User: The target is a CGCGG family rSAM-modified RiPP protein from Bacillales: MEKNWSVSLEEDNYINNIELLVNDALTAVSQTAKGFYVNIVTPAKLGNPDDYLTDVLQLHFGNKVDAQFIDQCGCGGYVLRVWKSK
The starting design is a 94-residue minibinder: SRQVQQLLQRAKRALQQFERRLFASGYLRIARRVILVAKRFHQKLMRRAREAQQQMSPAAALEQVKKDVNMFLQLLRVFMEYFREEVAEAKRQQ

Here is the predicted structure of the unmutated complex.
Amino acid sequence: MEKNWSVSLEEDNYINNIELLVNDALTAVSQTAKGFYVNIVTPAKLGNPDDYLTDVLQLHFGNKVDAQFIDQCGCGGYVLRVWKSK
Amino acid sequence: SRQVQQLLQRAKRALQQFERRLFASGYLRIARRVILVAKRFHQKLMRRAREAQQQMSPAAALEQVKKDVNMFLQLLRVFMEYFREEVAEAKRQQ
């Protein structure tokens, strides 16, 4: 994605399958071009994605990404913005 | 509560087993990096459990801790898969 974009990972199957959520988040970040970001929208029931997703992304991508919890979207999900900086 | 403590002990034993498995691989730099992340999540789990017990009813706190422990155990599987991929990559470069 050579643009800023969003992916919704809010479906009920993510609530009970964290491995699927993580894998789809990793895919979205991999698909994001350097200099752009992806907003990852996570299920509200899992709480703030900074508590479980940010460190996983940093483990996988190292200093190539910067993750920032933005807000709860109008849809009710939580938005983690992930910059692909390198 | 007894049930909360049993859940937290399950998480602690899972982390200890995870550490032993990673160190047994002999890929110590990769193992240390992954274990550091897993330990941070375990510390977050312990903090959240304390807060839930202080701020919520016993039944609500138990439900929250159940969810948090289940998430932690799933994250250990994610970390194991990451570790296996890093080891496989290291072996290809030898």
């Amino acid at each position: 994605m050579e643009k800023n974009w969003s992916v919704s990972l809010e479906e009920d199957n993510y609530i009970n399958n964290i491995e699927l959520l993580v894998n789809d988040a990793l895919t979205a970040v991999s698909q994001t071009a350097k200099g752009f970001y992806v907003n990852i929208v996570t299920p509200a029931k899992l709480g703030n994605p900074d508590d479980y997703l940010t460190d996983v992304l940093q483990l996988h991508f190292g200093n190539k990404v910067d993750a920032q919890f933005i807000d709860q979207c109008g849809c009710g999900g939580y938005v983690l913005r992930v910059w692909k900086s390198k | 509560s007894r049930q909360v403590q049993q859940l937290l002990q399950r998480a602690k034993r899972a982390l200890q087993q995870f550490e032993r498995r990673l160190f047994a691989s002999g890929y110590l730099r990769i193992a240390r990096r992954v274990i550091l992340v897993a330990k941070r999540f375990h510390q977050k789990l312990m903090r959240r459990a304390r807060e839930a017990q202080q701020q919520m009813s016993p039944a609500a706190a138990l439900e929250q801790v159940k969810k948090d422990v289940n998430m932690f155990l799933q994250l250990l599987r994610v970390f194991m898969e990451y570790f296996r991929e890093e080891v496989a990559e290291a072996k290809r470069q030898q």
Where do they meet?

Model: Binder helices 2 and 3 cover a hydrophobic patch formed by target Ile18, Val22, Tyr52, Val56 and Leu59, and make salt bridges with target Glu19, Asp51 and Asp55. All structures and binding changes here are computed from a model of each variant's interface, not measured.

User: Is the Gln74Trp variant predicted to bind worse than the start?

Model: Yes, far worse. Binder Gln74 lies against target Ile18 and hydrogen-bonds to its backbone. With tryptophan, the binder cannot be placed reliably.

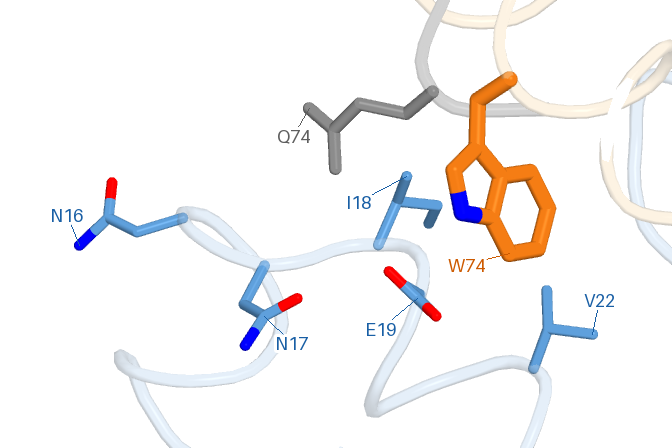
Gln74Trp beside target Ile18 and Glu19, with the old side chain gray, the new one orange and target residues blue. These views use one predicted model apiece and draw its polar contacts as dashes; the text follows the consensus of the predictions, so the two can differ.

User: Categorise Tyr82Ile: predicted to enhance affinity, reduce it or neither?

Model: Affinity-enhancing in the model, so it carries forward. Tyrosine hydrogen-bonds to the backbone of target Leu59. Isoleucine instead rests against target Leu59 and His60, while binder Arg33 takes up a bond to that backbone. The smaller side chain may fit more easily.

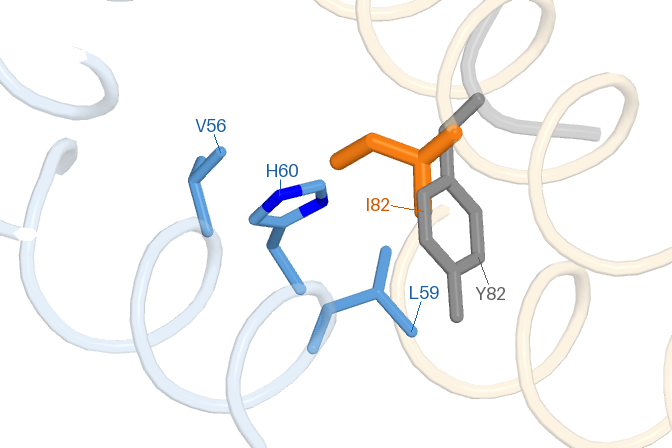
Tyr82Ile beside target Leu59 and His60.

User: Does Arg33Val + Ile82Asn strengthen, weaken or preserve binding, relative to the best design so far?

Model: Weakens it greatly, by this estimate. Both original residues touch target Leu59, and without them no dependable binding arrangement emerges. Neither mutation can be blamed alone.

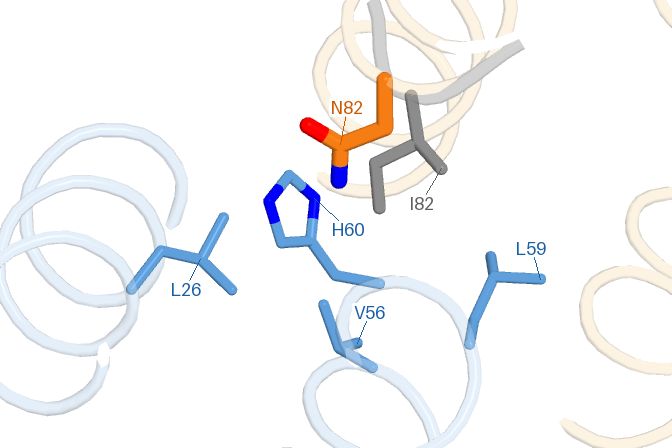
Ile82Asn near target Val56, Leu59 and His60.

User: Does Gln74Tyr reduce the binder's hold?

Model: Yes, the predicted hold drops sharply. Glutamine bonds to the backbones of target Ile18 and Glu19, whereas tyrosine leaves the binder's placement uncertain. Both aromatic replacements suggest this spot needs a slim hydrogen-bonding side chain.

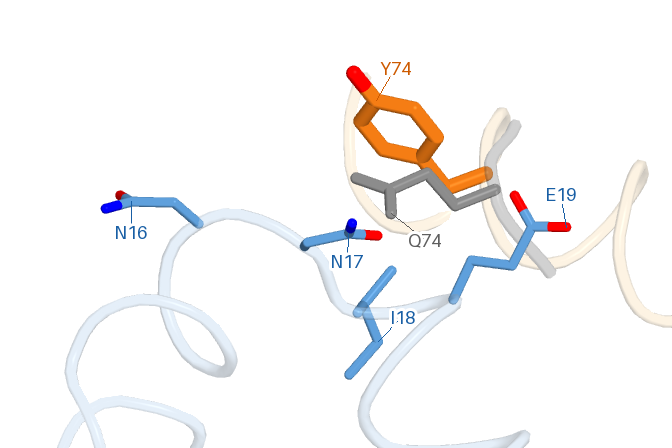
Gln74Tyr near target Asn16, Ile18 and Glu19.

User: Does Phe41Leu give the target a stronger partner?

Model: Yes, a far stronger one in the prediction, and it is kept. Leucine, on helix 2, retains contact with target Tyr52 and Asp55 but not Val56. Binder Val37 now reaches target Asp55, and binder Lys44 bonds to the backbone of target Asp50. Less bulk may let the helix settle better.

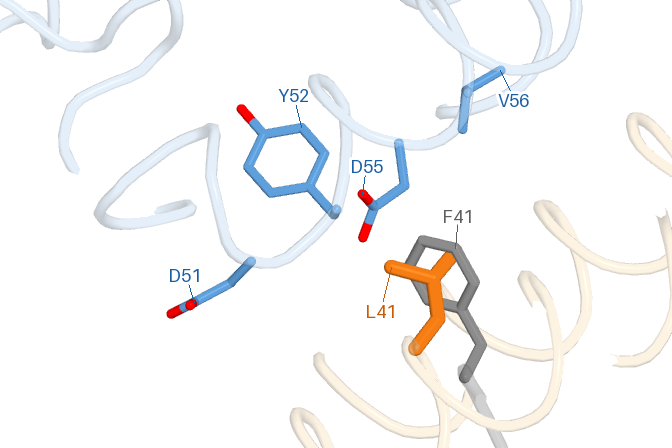
Phe41Leu beside target Tyr52, Asp55 and Val56.

User: Is the Glu85Leu variant going to bind worse?

Model: No, it is modelled as about equal, and is not kept. Glutamate only grazes target His60, and leucine makes no lasting contact.

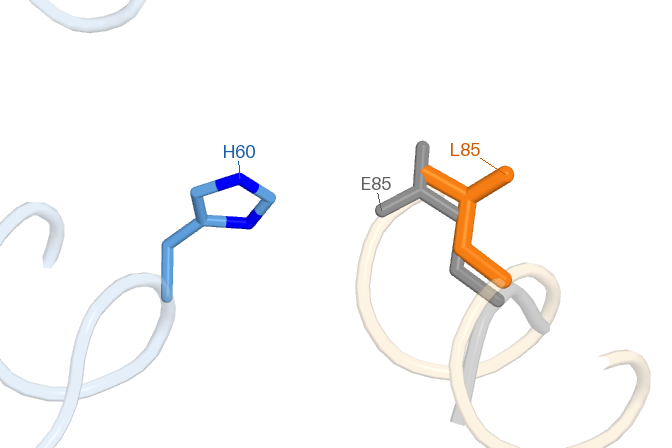
Glu85Leu near target His60.

User: How would you categorise Lys44Gly for affinity?

Model: Strongly affinity-reducing, as computed. Lysine bonds to the backbone of target Asp50, touches Asp51 and pairs with the charge of Asp55. Glycine does none of this, and binder Val37 and Leu41 lose contacts too.

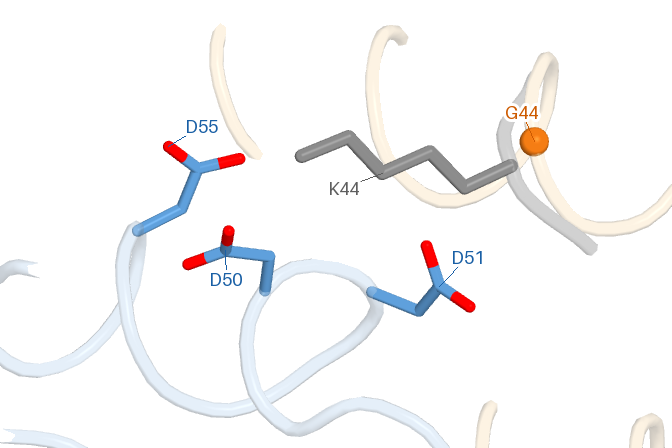
Lys44Gly beside target Asp50, Asp51 and Asp55.

User: What is your estimate for binding with Lys44His?

Model: A large predicted weakening. Histidine still touches target Asp51 but loses the backbone bond and salt bridge. Being shorter and mostly uncharged, it probably cannot serve this acidic cluster as lysine does.

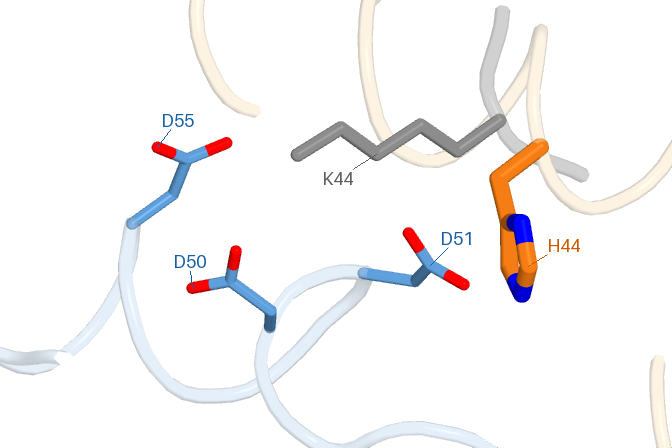
Lys44His beside target Asp50, Asp51 and Asp55.

User: Does Glu85Tyr loosen the hold?

Model: No, the modelled hold is about the same, and Glu85 stays. Tyrosine gives up the marginal contact with target His60 and finds no stable replacement, so this position appears peripheral.

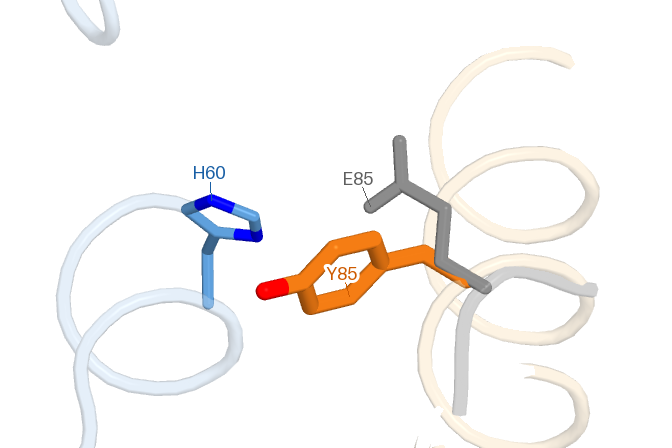
Glu85Tyr near target His60.

User: Does Leu41Lys make a stronger partner than the best design so far?

Model: No, a far weaker one is predicted. Lysine trades contact with target Tyr52 for a bond to the Asp51 backbone and a salt bridge with Asp55. Binder Lys44 loses its links to target Asp50 and Asp55 and pairs with Asp51 instead, suggesting that the two lysines compete.

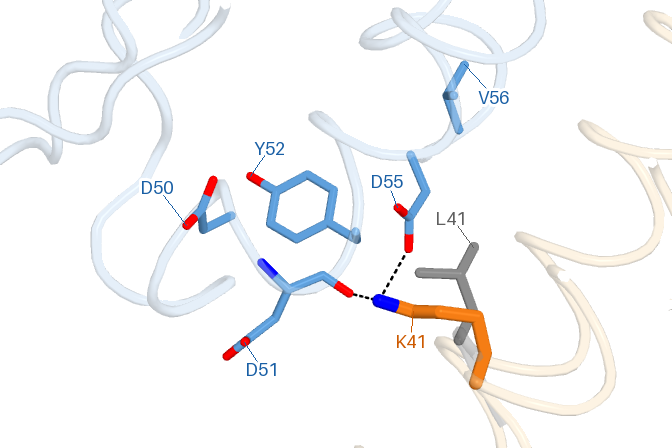
Leu41Lys among target Asp51, Tyr52 and Asp55.

User: Will Lys67Leu + Phe79Leu bind worse?

Model: No, it is predicted to bind better, and both mutations carry forward. On helix 3, Lys67 only brushes target Lys45, whereas Leu67 sits against target Leu46, as binder Met71 now does. Leu79 has less contact with target Val56 and Leu59 than phenylalanine has. This step does not separate the two contributions.

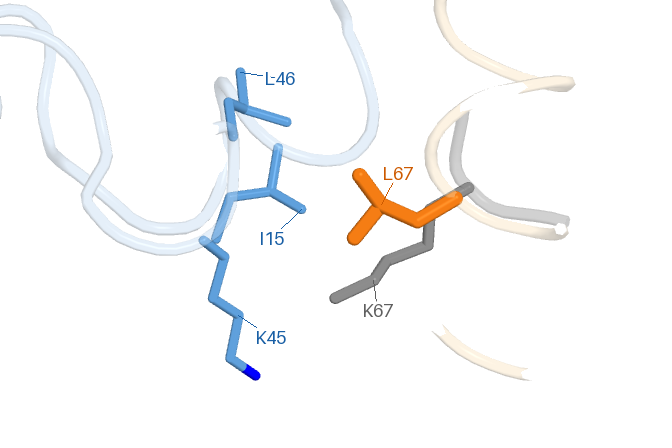
Lys67Leu beside target Lys45 and Leu46.

User: Which affinity category fits Ser1Asn + Ile82Arg?

Model: Affinity-neutral in the model, so neither is kept. Binder position 1, in a loop, has no stable target contact either way. Arg82 preserves contact with target Leu59 and bonds to the His60 backbone, its hydrocarbon stem perhaps standing in for isoleucine.

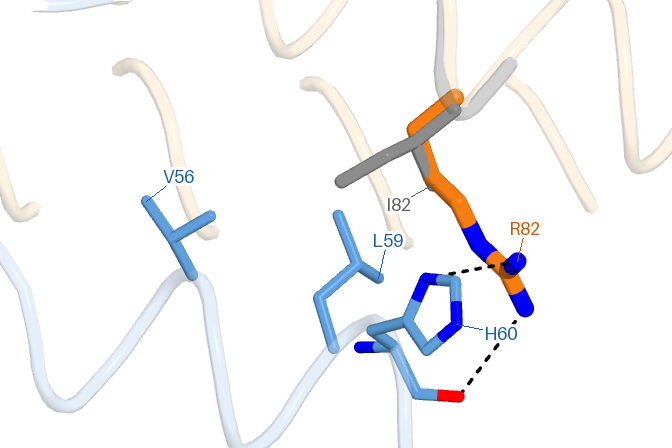
Ile82Arg beside target Leu59 and His60.

User: Does Leu67Gln strengthen, weaken or preserve binding?

Model: Preserves it, by this estimate, and Leu67 stays. Glutamine still meets target Leu46 and adds a bond to the Lys45 backbone, so this position apparently need not be strictly hydrophobic.

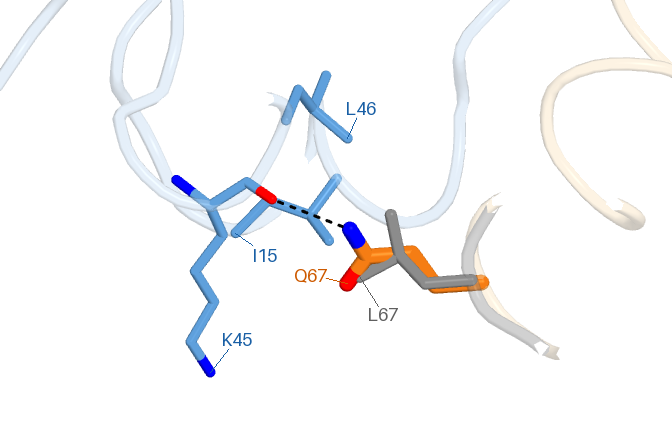
Leu67Gln beside target Lys45 and Leu46.

User: Does Val34Trp + Leu41His reduce the hold?

Model: Yes, the predicted hold is much reduced. Binder position 34 touches target Leu59 either way. His41 exchanges target Tyr52 for hydrogen bonds with Asp51 and Asp55, and binder Lys44 loses its bond to target Asp50. That resembles Leu41Lys, although tryptophan may share the blame.

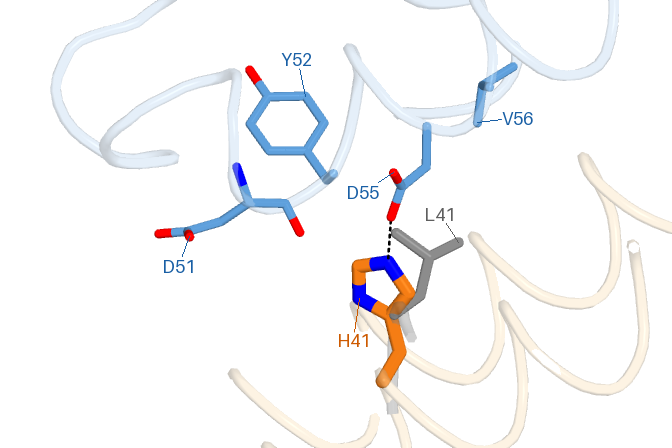
Leu41His among target Asp51, Tyr52 and Asp55.

User: Does Met71Asp give the target a stronger partner?

Model: No, a weaker one in the model. Methionine spans target Ile18, Leu46 and Tyr52, while aspartate reaches only Ile18. A short, charged side chain probably suits this hydrophobic surface poorly.

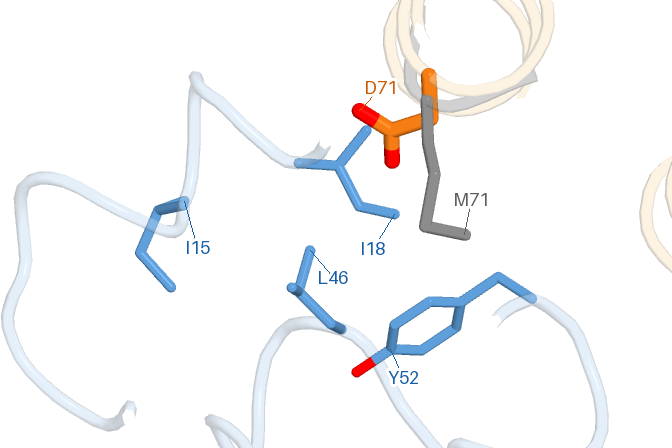
Met71Asp among target Ile18, Leu46 and Tyr52.

User: Is Arg13Lys + Glu81Arg going to bind worse?

Model: No, about equally by prediction, and neither is kept. Binder position 13, on helix 1, makes no lasting target contact. Arg81 removes a negative charge near target Glu19 and hydrogen-bonds to target Asn23. The contacts do not explain why this brings no gain.

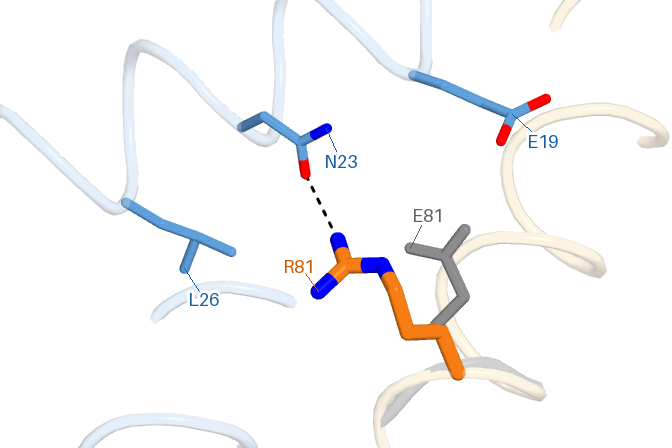
Glu81Arg near target Glu19 and Asn23.

User: Categorise the effect of Leu75Ile on affinity.

Model: Affinity-neutral, as computed, so Leu75 stays. Both side chains lie against target Ile18 and Tyr52, which seem to accept either branching pattern.

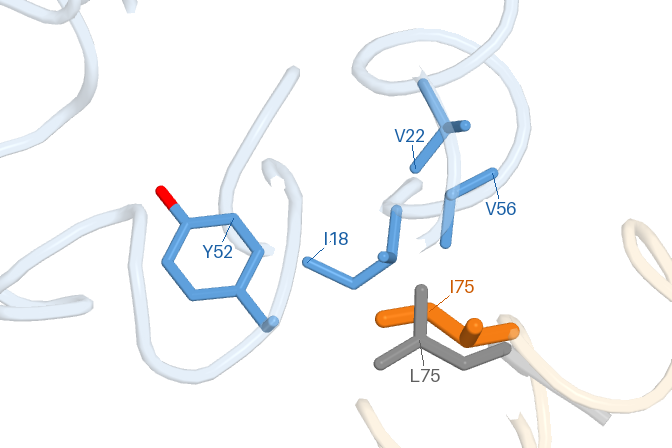
Leu75Ile beside target Ile18 and Tyr52.

User: Which design ranks highest overall?

Model: The one carrying Phe41Leu + Lys67Leu + Phe79Leu + Tyr82Ile. Its interface is confidently modelled, and it is predicted to bind far better than the start. Its sequence is: SRQVQQLLQRAKRALQQFERRLFASGYLRIARRVILVAKRLHQKLMRRAREAQQQMSPAAALEQVKLDVNMFLQLLRVLMEIFREEVAEAKRQQ

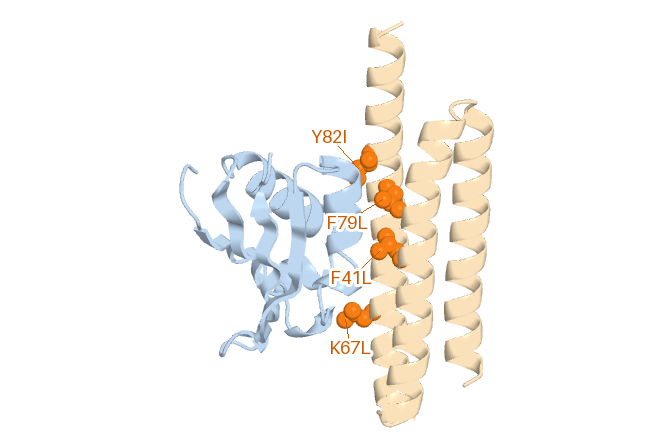
The final complex, with the target pale blue, the binder pale orange and side chains that differ from the start as orange spheres.

User: What does this target want from a binder?

Model: On binder helix 2, the predictions favor leucine at 41 against target Tyr52, and lysine at 44 reaching target Asp50 and Asp51. On helix 3, they favor glutamine at 74 to bond with the backbone around target Ile18, and hydrophobic side chains at 71 and 75 over target Ile18 and Tyr52. At binder position 82, isoleucine outranks tyrosine against target Leu59, and arginine appears tolerated. Position 67 can meet target Leu46 with leucine or glutamine, while the mutations at 85 matter little.

The predictions disfavor aromatic rings at 74, glycine or histidine at 44, aspartate at 71, and phenylalanine or lysine at 41. They also suggest avoiding a new polar contact that displaces a neighbour's existing bonds.